Antibody Fv variants against a Bacteroidota anti-sigma factor antagonist

The target is an anti-sigma factor antagonist from Bacteroidota: MDYSSKIDSGALILSLQGNLIGEEVGVALLKEADQAIGEGIKYCIIDINEVKYINSSGIGVLITILTKFRNQSGEVCIVNPSEHVKKLLIITKLNAIFNIESTVAEAILKLKS

The starting Fv, numbered sequentially along each chain, is: VH: QVQLQESGPGLVKPSETLSLTCTVSGFSVSSYDWHWVRQAPGKGLEWLGVIDKDGDTYYNTPFTSRLTISVDTSKNQFSLKLSSVTAADTAVYYCAREDIPSLDHWGQGTLVTVSS VL: EIVLTQSPDFQSVTPKEKVTITCRASQSDLVIIHWYQQKPDQSPKLLIKHTSFLESGIPSRFSGSGSGTDFTLTINSLEAEDAATYYCQQYYDNSMTFGQGTKLEIK

In silico complex, binder last:
Amino acid sequence: MDYSSKIDSGALILSLQGNLIGEEVGVALLKEADQAIGEGIKYCIIDINEVKYINSSGIGVLITILTKFRNQSGEVCIVNPSEHVKKLLIITKLNAIFNIESTVAEAILKLKS
Amino acid sequence: QVQLQESGPGLVKPSETLSLTCTVSGFSVSSYDWHWVRQAPGKGLEWLGVIDKDGDTYYNTPFTSRLTISVDTSKNQFSLKLSSVTAADTAVYYCAREDIPSLDHWGQGTLVTVSS
Amino acid sequence: EIVLTQSPDFQSVTPKEKVTITCRASQSDLVIIHWYQQKPDQSPKLLIKHTSFLESGIPSRFSGSGSGTDFTLTINSLEAEDAATYYCQQYYDNSMTFGQGTKLEIK
């Protein structure tokens, strides 16, 4: 699992690739979230367009990031899950707690509204 | 303020149908998913089923042949019917509102005893 | 069906100590845990949703964590009013289950 991070339009943008199944990448992502929060960032966009597979540990990472930002009166948006990942979010009802958009640009608009 | 109140007979004879109603105030019953949960004396919580805001029902597997959950939007109520009851169905019955997918509001519960 | 197994079933605890309750899921597929407190003769009360998100109005001494199959509820610096039975709960594929409960009593 690889990722990149940047700050754009007042949001932390995390772009993930590969499989979100291990805690090692989770630790790095949580550290990125903590760092951005420490700098006053309240919005996070998690781009999973390149994520092939996700398990319960990976979902736990996403929920932990959501919790961190919501605890600071912020919010998180998931961008462009695969059809497989989208079905998994529906079957667990997690699609109802995440903001899900097709693109980063749409996510920024959603979060600013 | 949201309030849920269970009502119905406290005593039901074996082989008959247990029928309960949950009256909802503070919200429209059509805006949420609604659950029934029971607790036998001295035991844990047991999920019975849900009716979603689209009117679809999902029941816990042991109850699929005996359980009916329905909604009456004109009275802002939803209901439980459990057929062919036995002493094993003696429990406190709770209605609850879903705050996806947790249960954030519960009724006070009503004890139903199944006895001759 | 996902089975939730809590540990311990019962614990006698001392005020101001840290208490940890565990909930283990029988499967690791997308299990997210919610926690409830039930005091004697009362309805259950939602404490923690989505594994770690504290419900509004719940004291900050309560916290939740976990992933995969192993989840915990922690009470940091227990108070006498925390004597209750605690339940974990999950939802998967239009089915909801509860753990068997953990009863905490004050010494």

All structures and mutation effects described here come from a predictive model, and none is measured.

The first design, light I32F/Y91T, is predicted to be damaging relative to the starting Fv, which remains the parent sequence. In the parent, light I32 rests against target I59 and light Y91 lies along target K93. The model cannot place the variant reliably, so crowding by phenylalanine and loss of the ring beside the lysine are only possible explanations.

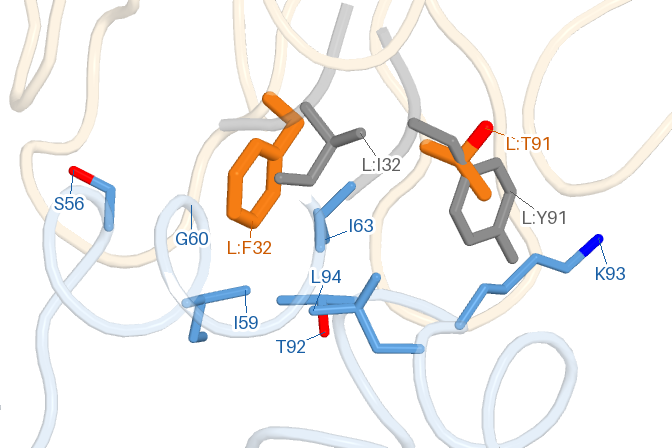
Light I32F/Y91T near target I59, I63 and K93, with old side chains in gray, new ones in orange and target residues in blue. These views use one predicted model apiece and draw its polar contacts as dashes; some don't hold up in repeat predictions, and the text doesn't count them.

Heavy P101N/light F53M is less likely to bind, by the model. Heavy P101 normally touches target K93, and light F53 covers target T67. Both rings give way to more flexible side chains that may fit less snugly, though the resulting complex is too uncertain to show this.

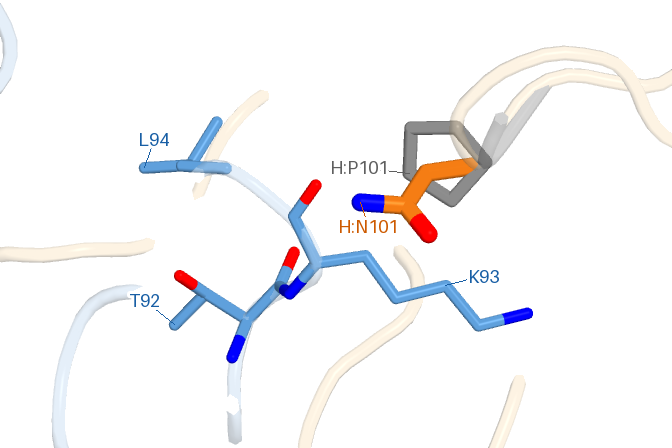
Heavy P101N, overlaid on the parent's pose, beside target T92, K93 and L94.

The model also rates heavy W34L/light Y92S as damaging. Light Y92 sits against target I91 and T92, a surface that serine is probably too small to cover. Heavy W34 has no consistent contact with the target, so any effect there may be on the Fv's own structure. No dependable binding mode emerges.

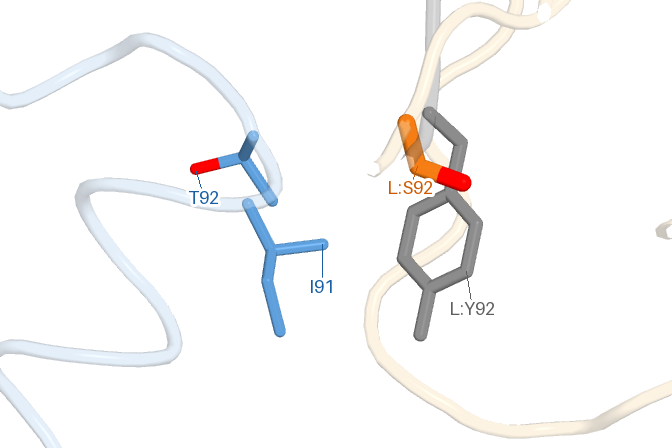
Light Y92S next to target I91 and T92.

With heavy D33P/light D93G, predicted binding becomes less likely. In the parent, heavy D33 forms a salt bridge with target K93, while light D93 touches target I91 and shares a backbone hydrogen bond with it. The variant's placement is uncertain, but proline removes a charge partner for the lysine, and glycine may loosen the backbone that makes the bond.

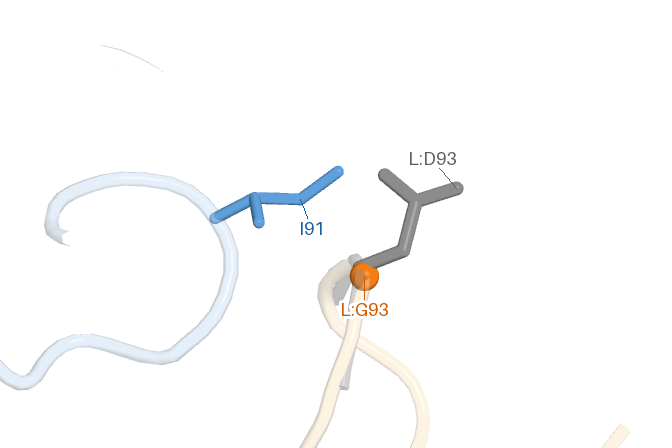
Light D93G beside target I91, superimposed on the parent's pose.

Heavy I100P/light L30V is predicted to be strongly advantageous and becomes the parent sequence. Heavy I100 contacts target K93 and A96, and the proline keeps only the A96 contact. Light L30 reaches target I59, L88 and T92, whereas the valine just grazes target S56. These reduced contacts do not explain the gain. Proline may steady CDR-H3, or the shorter valine may let CDR-L1 settle more easily, but neither mutation is tested alone.

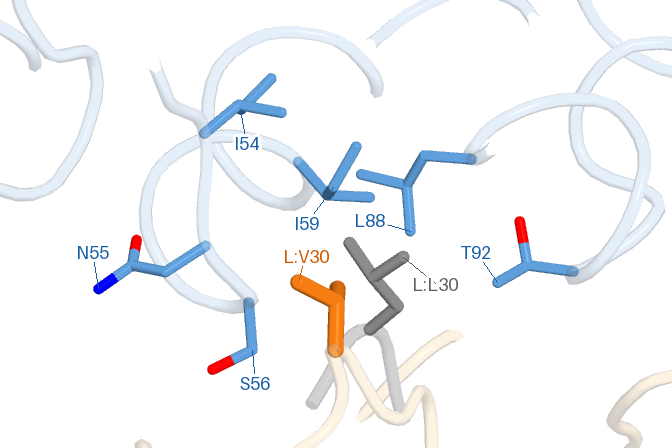
Light L30V among target S56, I59, L88 and T92.

Against this new parent, light F53Y/Y92M is much less likely to bind, by the model. The parent's light F53 now lies on target I63, with light Y92 on target I91 and T92. An added hydroxyl might be awkward near the nonpolar helix face, and methionine lacks tyrosine's flat surface, but there is no trustworthy structure in which to check either idea.

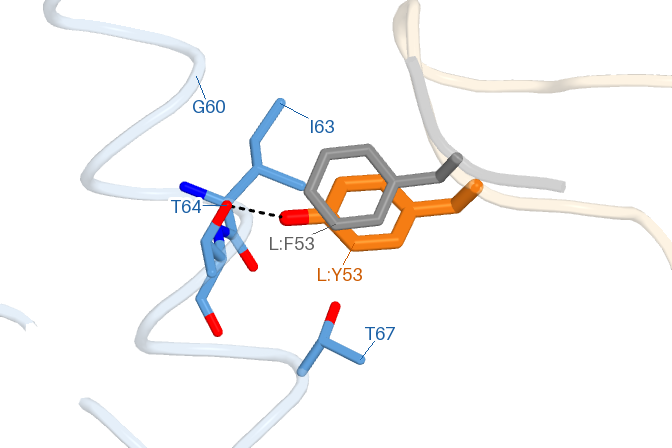
Light F53Y facing target G60, I63, T64 and T67.

The design heavy D33Q/light Y91Q is predicted to be damaging. Both glutamines hydrogen-bond to target K93, and light Q91 still lies against it, but the salt bridge from heavy D33 is gone. Heavy E98 also stops packing against that lysine, while light V30 picks up target T92. Neutral hydrogen bonds appear to be a poor substitute for an acid and an aromatic ring around this charge.

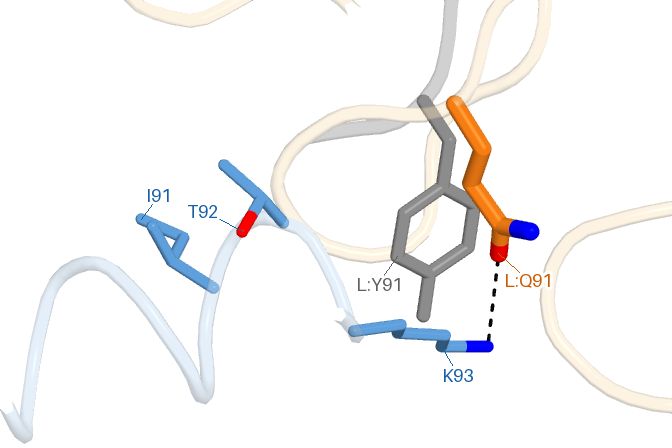
Light Y91Q with target I91, T92 and K93.

Heavy P100I/light D93L sharply lowers the modelled likelihood of binding. It undoes the proline that meets target A96 and puts leucine in place of the aspartate at target I91. The model finds no convincing arrangement for the complex. A backbone hydrogen bond needs no particular side chain in principle, so altered loop shape is a plausible cause at either site.

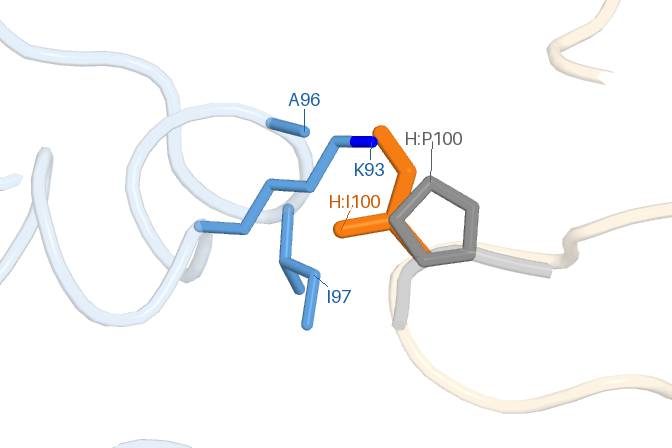
Heavy P100I, placed on the parent's pose, near target K93, A96 and I97.

For heavy D33K/light I32V, the prediction is strongly damaging. Heavy D33 pairs with target K93, so a lysine here would bring like charges together. Light I32 touches target L94 in this parent, and valine may fall short of it. Repulsion is a reasonable suspect, although the variant's own contacts cannot be read reliably.

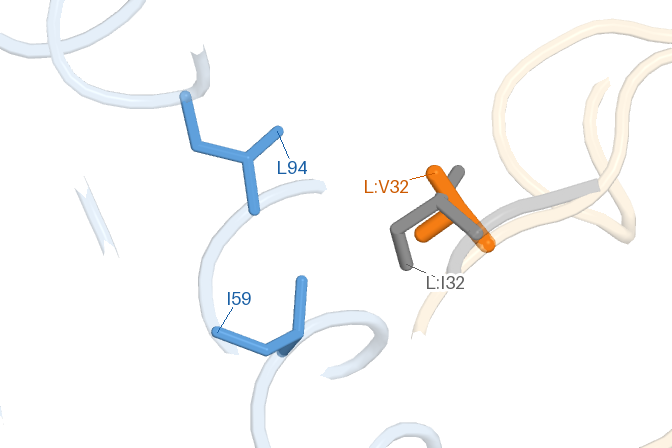
Light I32V near target I59 and L94, shown in the parent's pose.

Heavy E98Y/light D93E is likewise far less likely to bind, by the model. Heavy E98 both lies against target K93 and forms a salt bridge with it, and tyrosine replaces that charge with bulk. The light mutation keeps its charge but lengthens the side chain beside target I91. With no settled pose, the cost cannot be assigned to either.

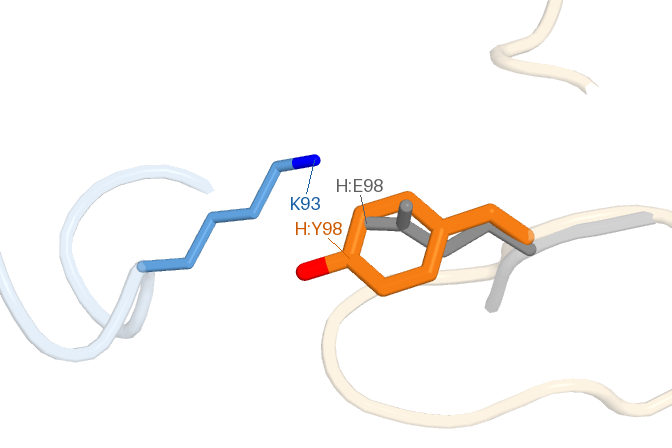
Heavy E98Y and target K93, overlaid on the parent's pose.

Light I32Q/F53I is predicted to be highly advantageous, and both mutations are carried into the parent sequence. Where light I32 touches target L94, the glutamine lies against target I59 and I63 and hydrogen-bonds to the backbone of target S56. Light position 53 moves from target I63 to T67. Nearby, light D29 gains hydrogen bonds to target Y53 and S56, including a backbone-to-backbone bond with the serine. Glutamine seems to suit this spot because its stem can cover nonpolar side chains while its amide reaches the helix backbone, though the smaller light I53 may also help.

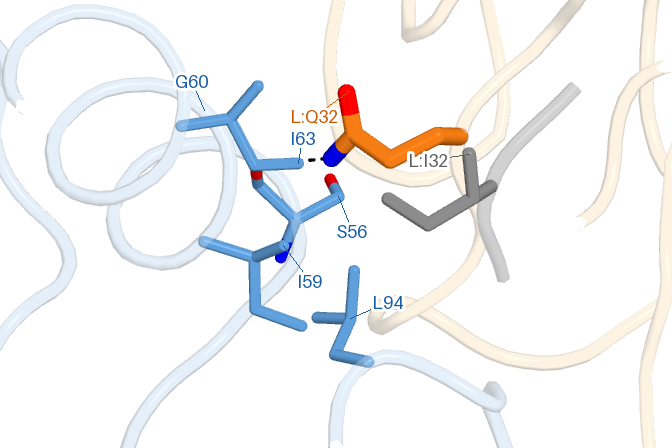
Light I32Q among target S56, I59, G60, I63 and L94.

Made on that parent, light I53Q/Y92I is less likely to bind, by the model. Light Q53 hydrogen-bonds to target T67, which the isoleucine simply rests on, and also contacts target I63. Light position 92 trades target I91 for T92, and light V30 gains target I59. However, packing is lost between heavy E98 and target K93 and between light Y91 and target T92. The new contacts apparently do not repay the disturbance around the lysine.

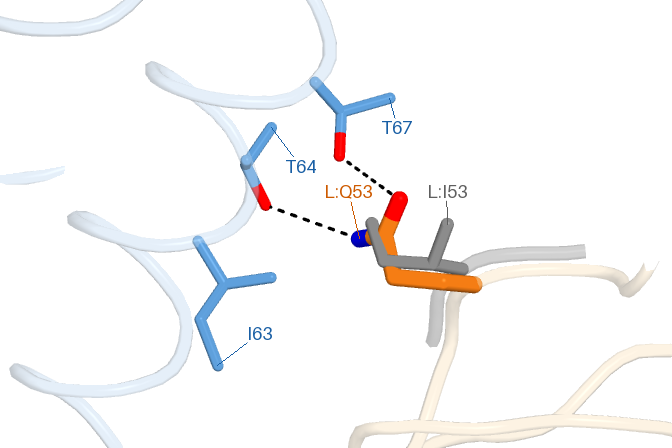
Light I53Q alongside target I63, T64 and T67.

Light D29T/H50I comes out as severely damaging in the prediction. Light T29 only brushes target S56, giving up the aspartate's hydrogen bonds to target Y53 and S56, and light position 50 leaves target I63 for T67 and I97. The Fv shifts, bringing light S28 and V31 to target S56 and heavy P101 to target I97. Light V30 loses target L88 and T92, and heavy E98 no longer packs against target K93. One or both of the replaced residues probably help set the Fv's orientation.

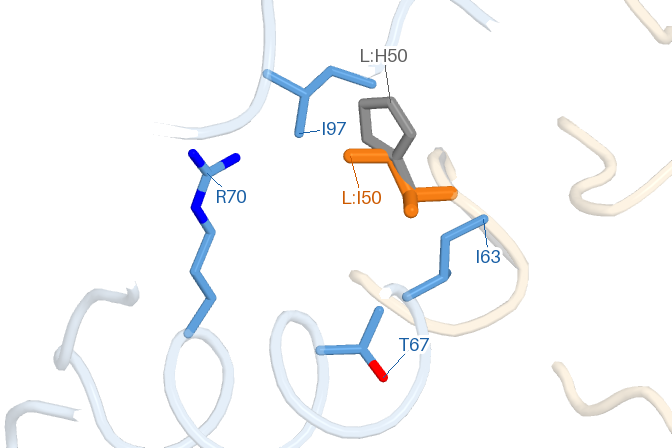
Light H50I near target I63, T67, R70 and I97, with the parent Fv superimposed on the new pose.

The model makes light D29L/Y91V much less likely to bind. Leucine at light 29 makes only glancing contact with target T92, and the hydrogen bonds to target Y53 and S56 disappear again. Light V91 keeps target K93 but, like light V30, loses target T92. A new hydrogen bond from light S67 to target S57 does not appear to compensate. Both replacements of light D29 point to a role for its polar contacts, although neither is made alone.

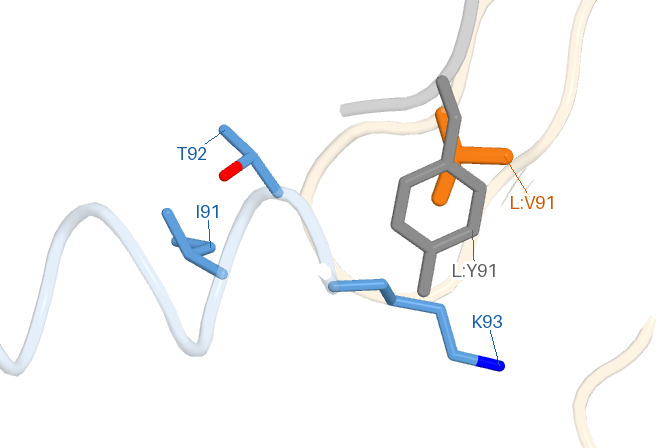
Light Y91V beside target I91, T92 and K93.

Light V30H/D93W is predicted to do substantial damage. In the parent, light V30 fits against target L88 and T92, and light D93 holds its backbone bond to target I91. Both replacements are bulky rings that may not fit at such close quarters, but the model gives no reliable geometry to confirm this.

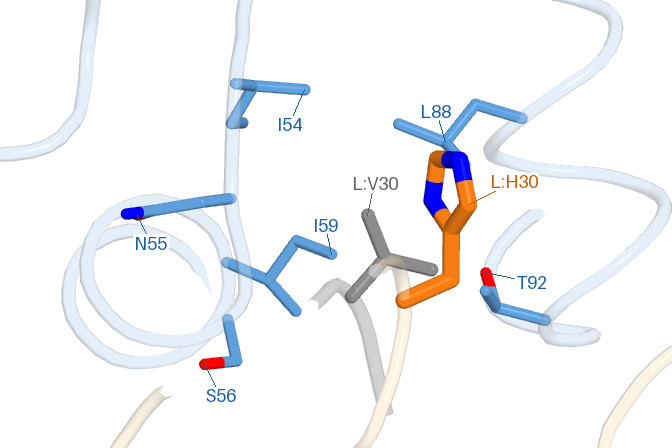
Light V30H, set on the parent's pose, among target S56, I59, L88 and T92.

Heavy E98A/light Y92I also brings a large drop in the predicted chance of binding. Alanine has no steady contact with the target, and heavy D33 lets go as well, leaving target K93 without its salt bridges. Light I92 again moves from target I91 to T92, which light Y91 loses. Heavy P100 gains target K93, and light V30 gains target N55 and I59. The earlier design containing light Y92I suffers less, which suggests that the missing charge pairs matter.

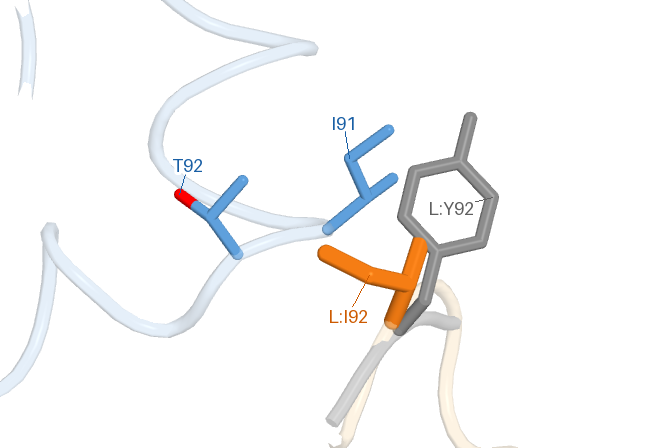
Light Y92I against target I91 and T92.

Light V30T/Q32I is predicted to be damaging. Light T30 keeps target L88 but exchanges T92 for I59. Light I32 still touches target I59, yet it loses target I63 and cannot make glutamine's hydrogen bond to target S56. Light D93 also stops packing against target I91. The lost amide and a hydroxyl introduced among nonpolar residues could each contribute.

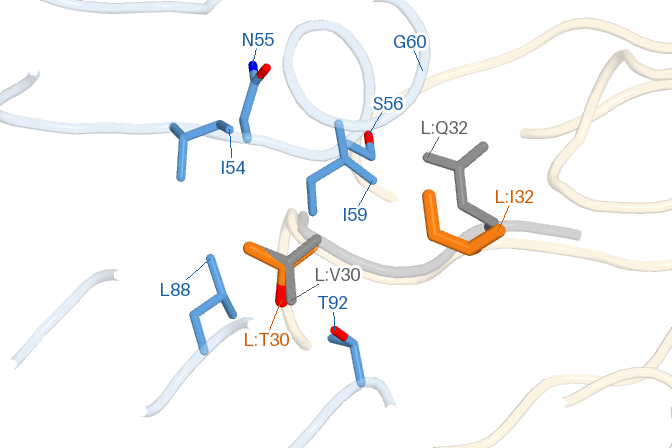
Light V30T/Q32I with target S56, I59, L88 and T92.

Light Q32I/S52N is far less likely to bind, by the model. Isoleucine contacts target L94 in place of glutamine's partners, target S56, I59 and I63, and light D29 loses its hydrogen bond to target Y53. Light S52 has no consistent contact, and asparagine merely skims target T64. Both designs that restore light I32 fall behind the parent, which supports a role for glutamine without isolating it.

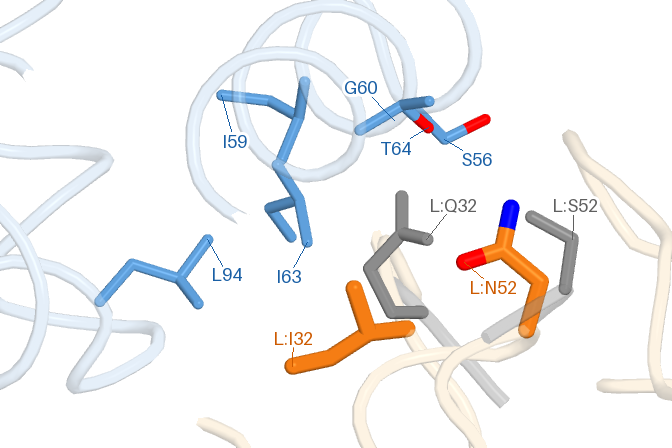
Light Q32I/S52N near target S56, I59, I63, T64 and L94.

The best design overall carries heavy I100P and light L30V/I32Q/F53I. It has a confidently predicted interface and is much more likely to bind than the starting Fv, by the model. Its sequence is: VH: QVQLQESGPGLVKPSETLSLTCTVSGFSVSSYDWHWVRQAPGKGLEWLGVIDKDGDTYYNTPFTSRLTISVDTSKNQFSLKLSSVTAADTAVYYCAREDPPSLDHWGQGTLVTVSS VL: EIVLTQSPDFQSVTPKEKVTITCRASQSDVVQIHWYQQKPDQSPKLLIKHTSILESGIPSRFSGSGSGTDFTLTINSLEAEDAATYYCQQYYDNSMTFGQGTKLEIK

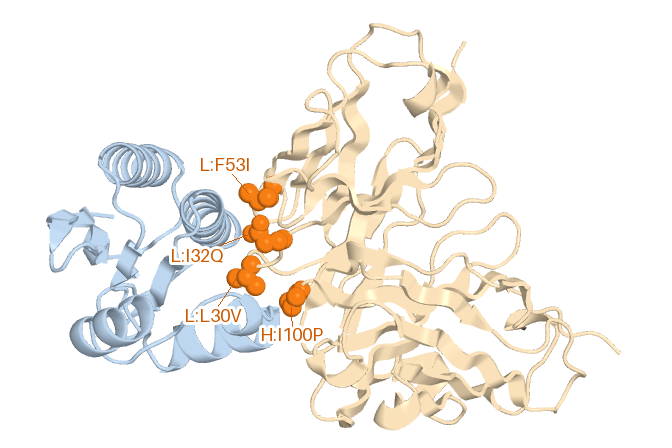
The whole final complex, with the target in pale blue, the Fv in pale orange and side chains that differ from the start as orange spheres.

The predictions favor a binder that surrounds target K93 with acids at heavy 33 and 98 and with the rings of heavy P101 and light Y91. Beside these, heavy P100 meets target A96, while light Y92 and D93 hold target I91 through packing and a backbone hydrogen bond. Around target Y53 and S56 they favor polar partners, with aspartate at light 29 and a glutamine at light 32 that also covers target I59 and I63. Compact nonpolar side chains suit light 30, against target L88 and T92, and light 53, against target T67, with light H50 retained on target I63.

The predictions argue against removing or reversing the negative charges near target K93, replacing the tyrosines at light 91 and 92, giving up the CDR-L1 hydrogen bonds, or adding bulk at light 30 and 93. Every design changes two positions together, so each single-position preference remains an inference.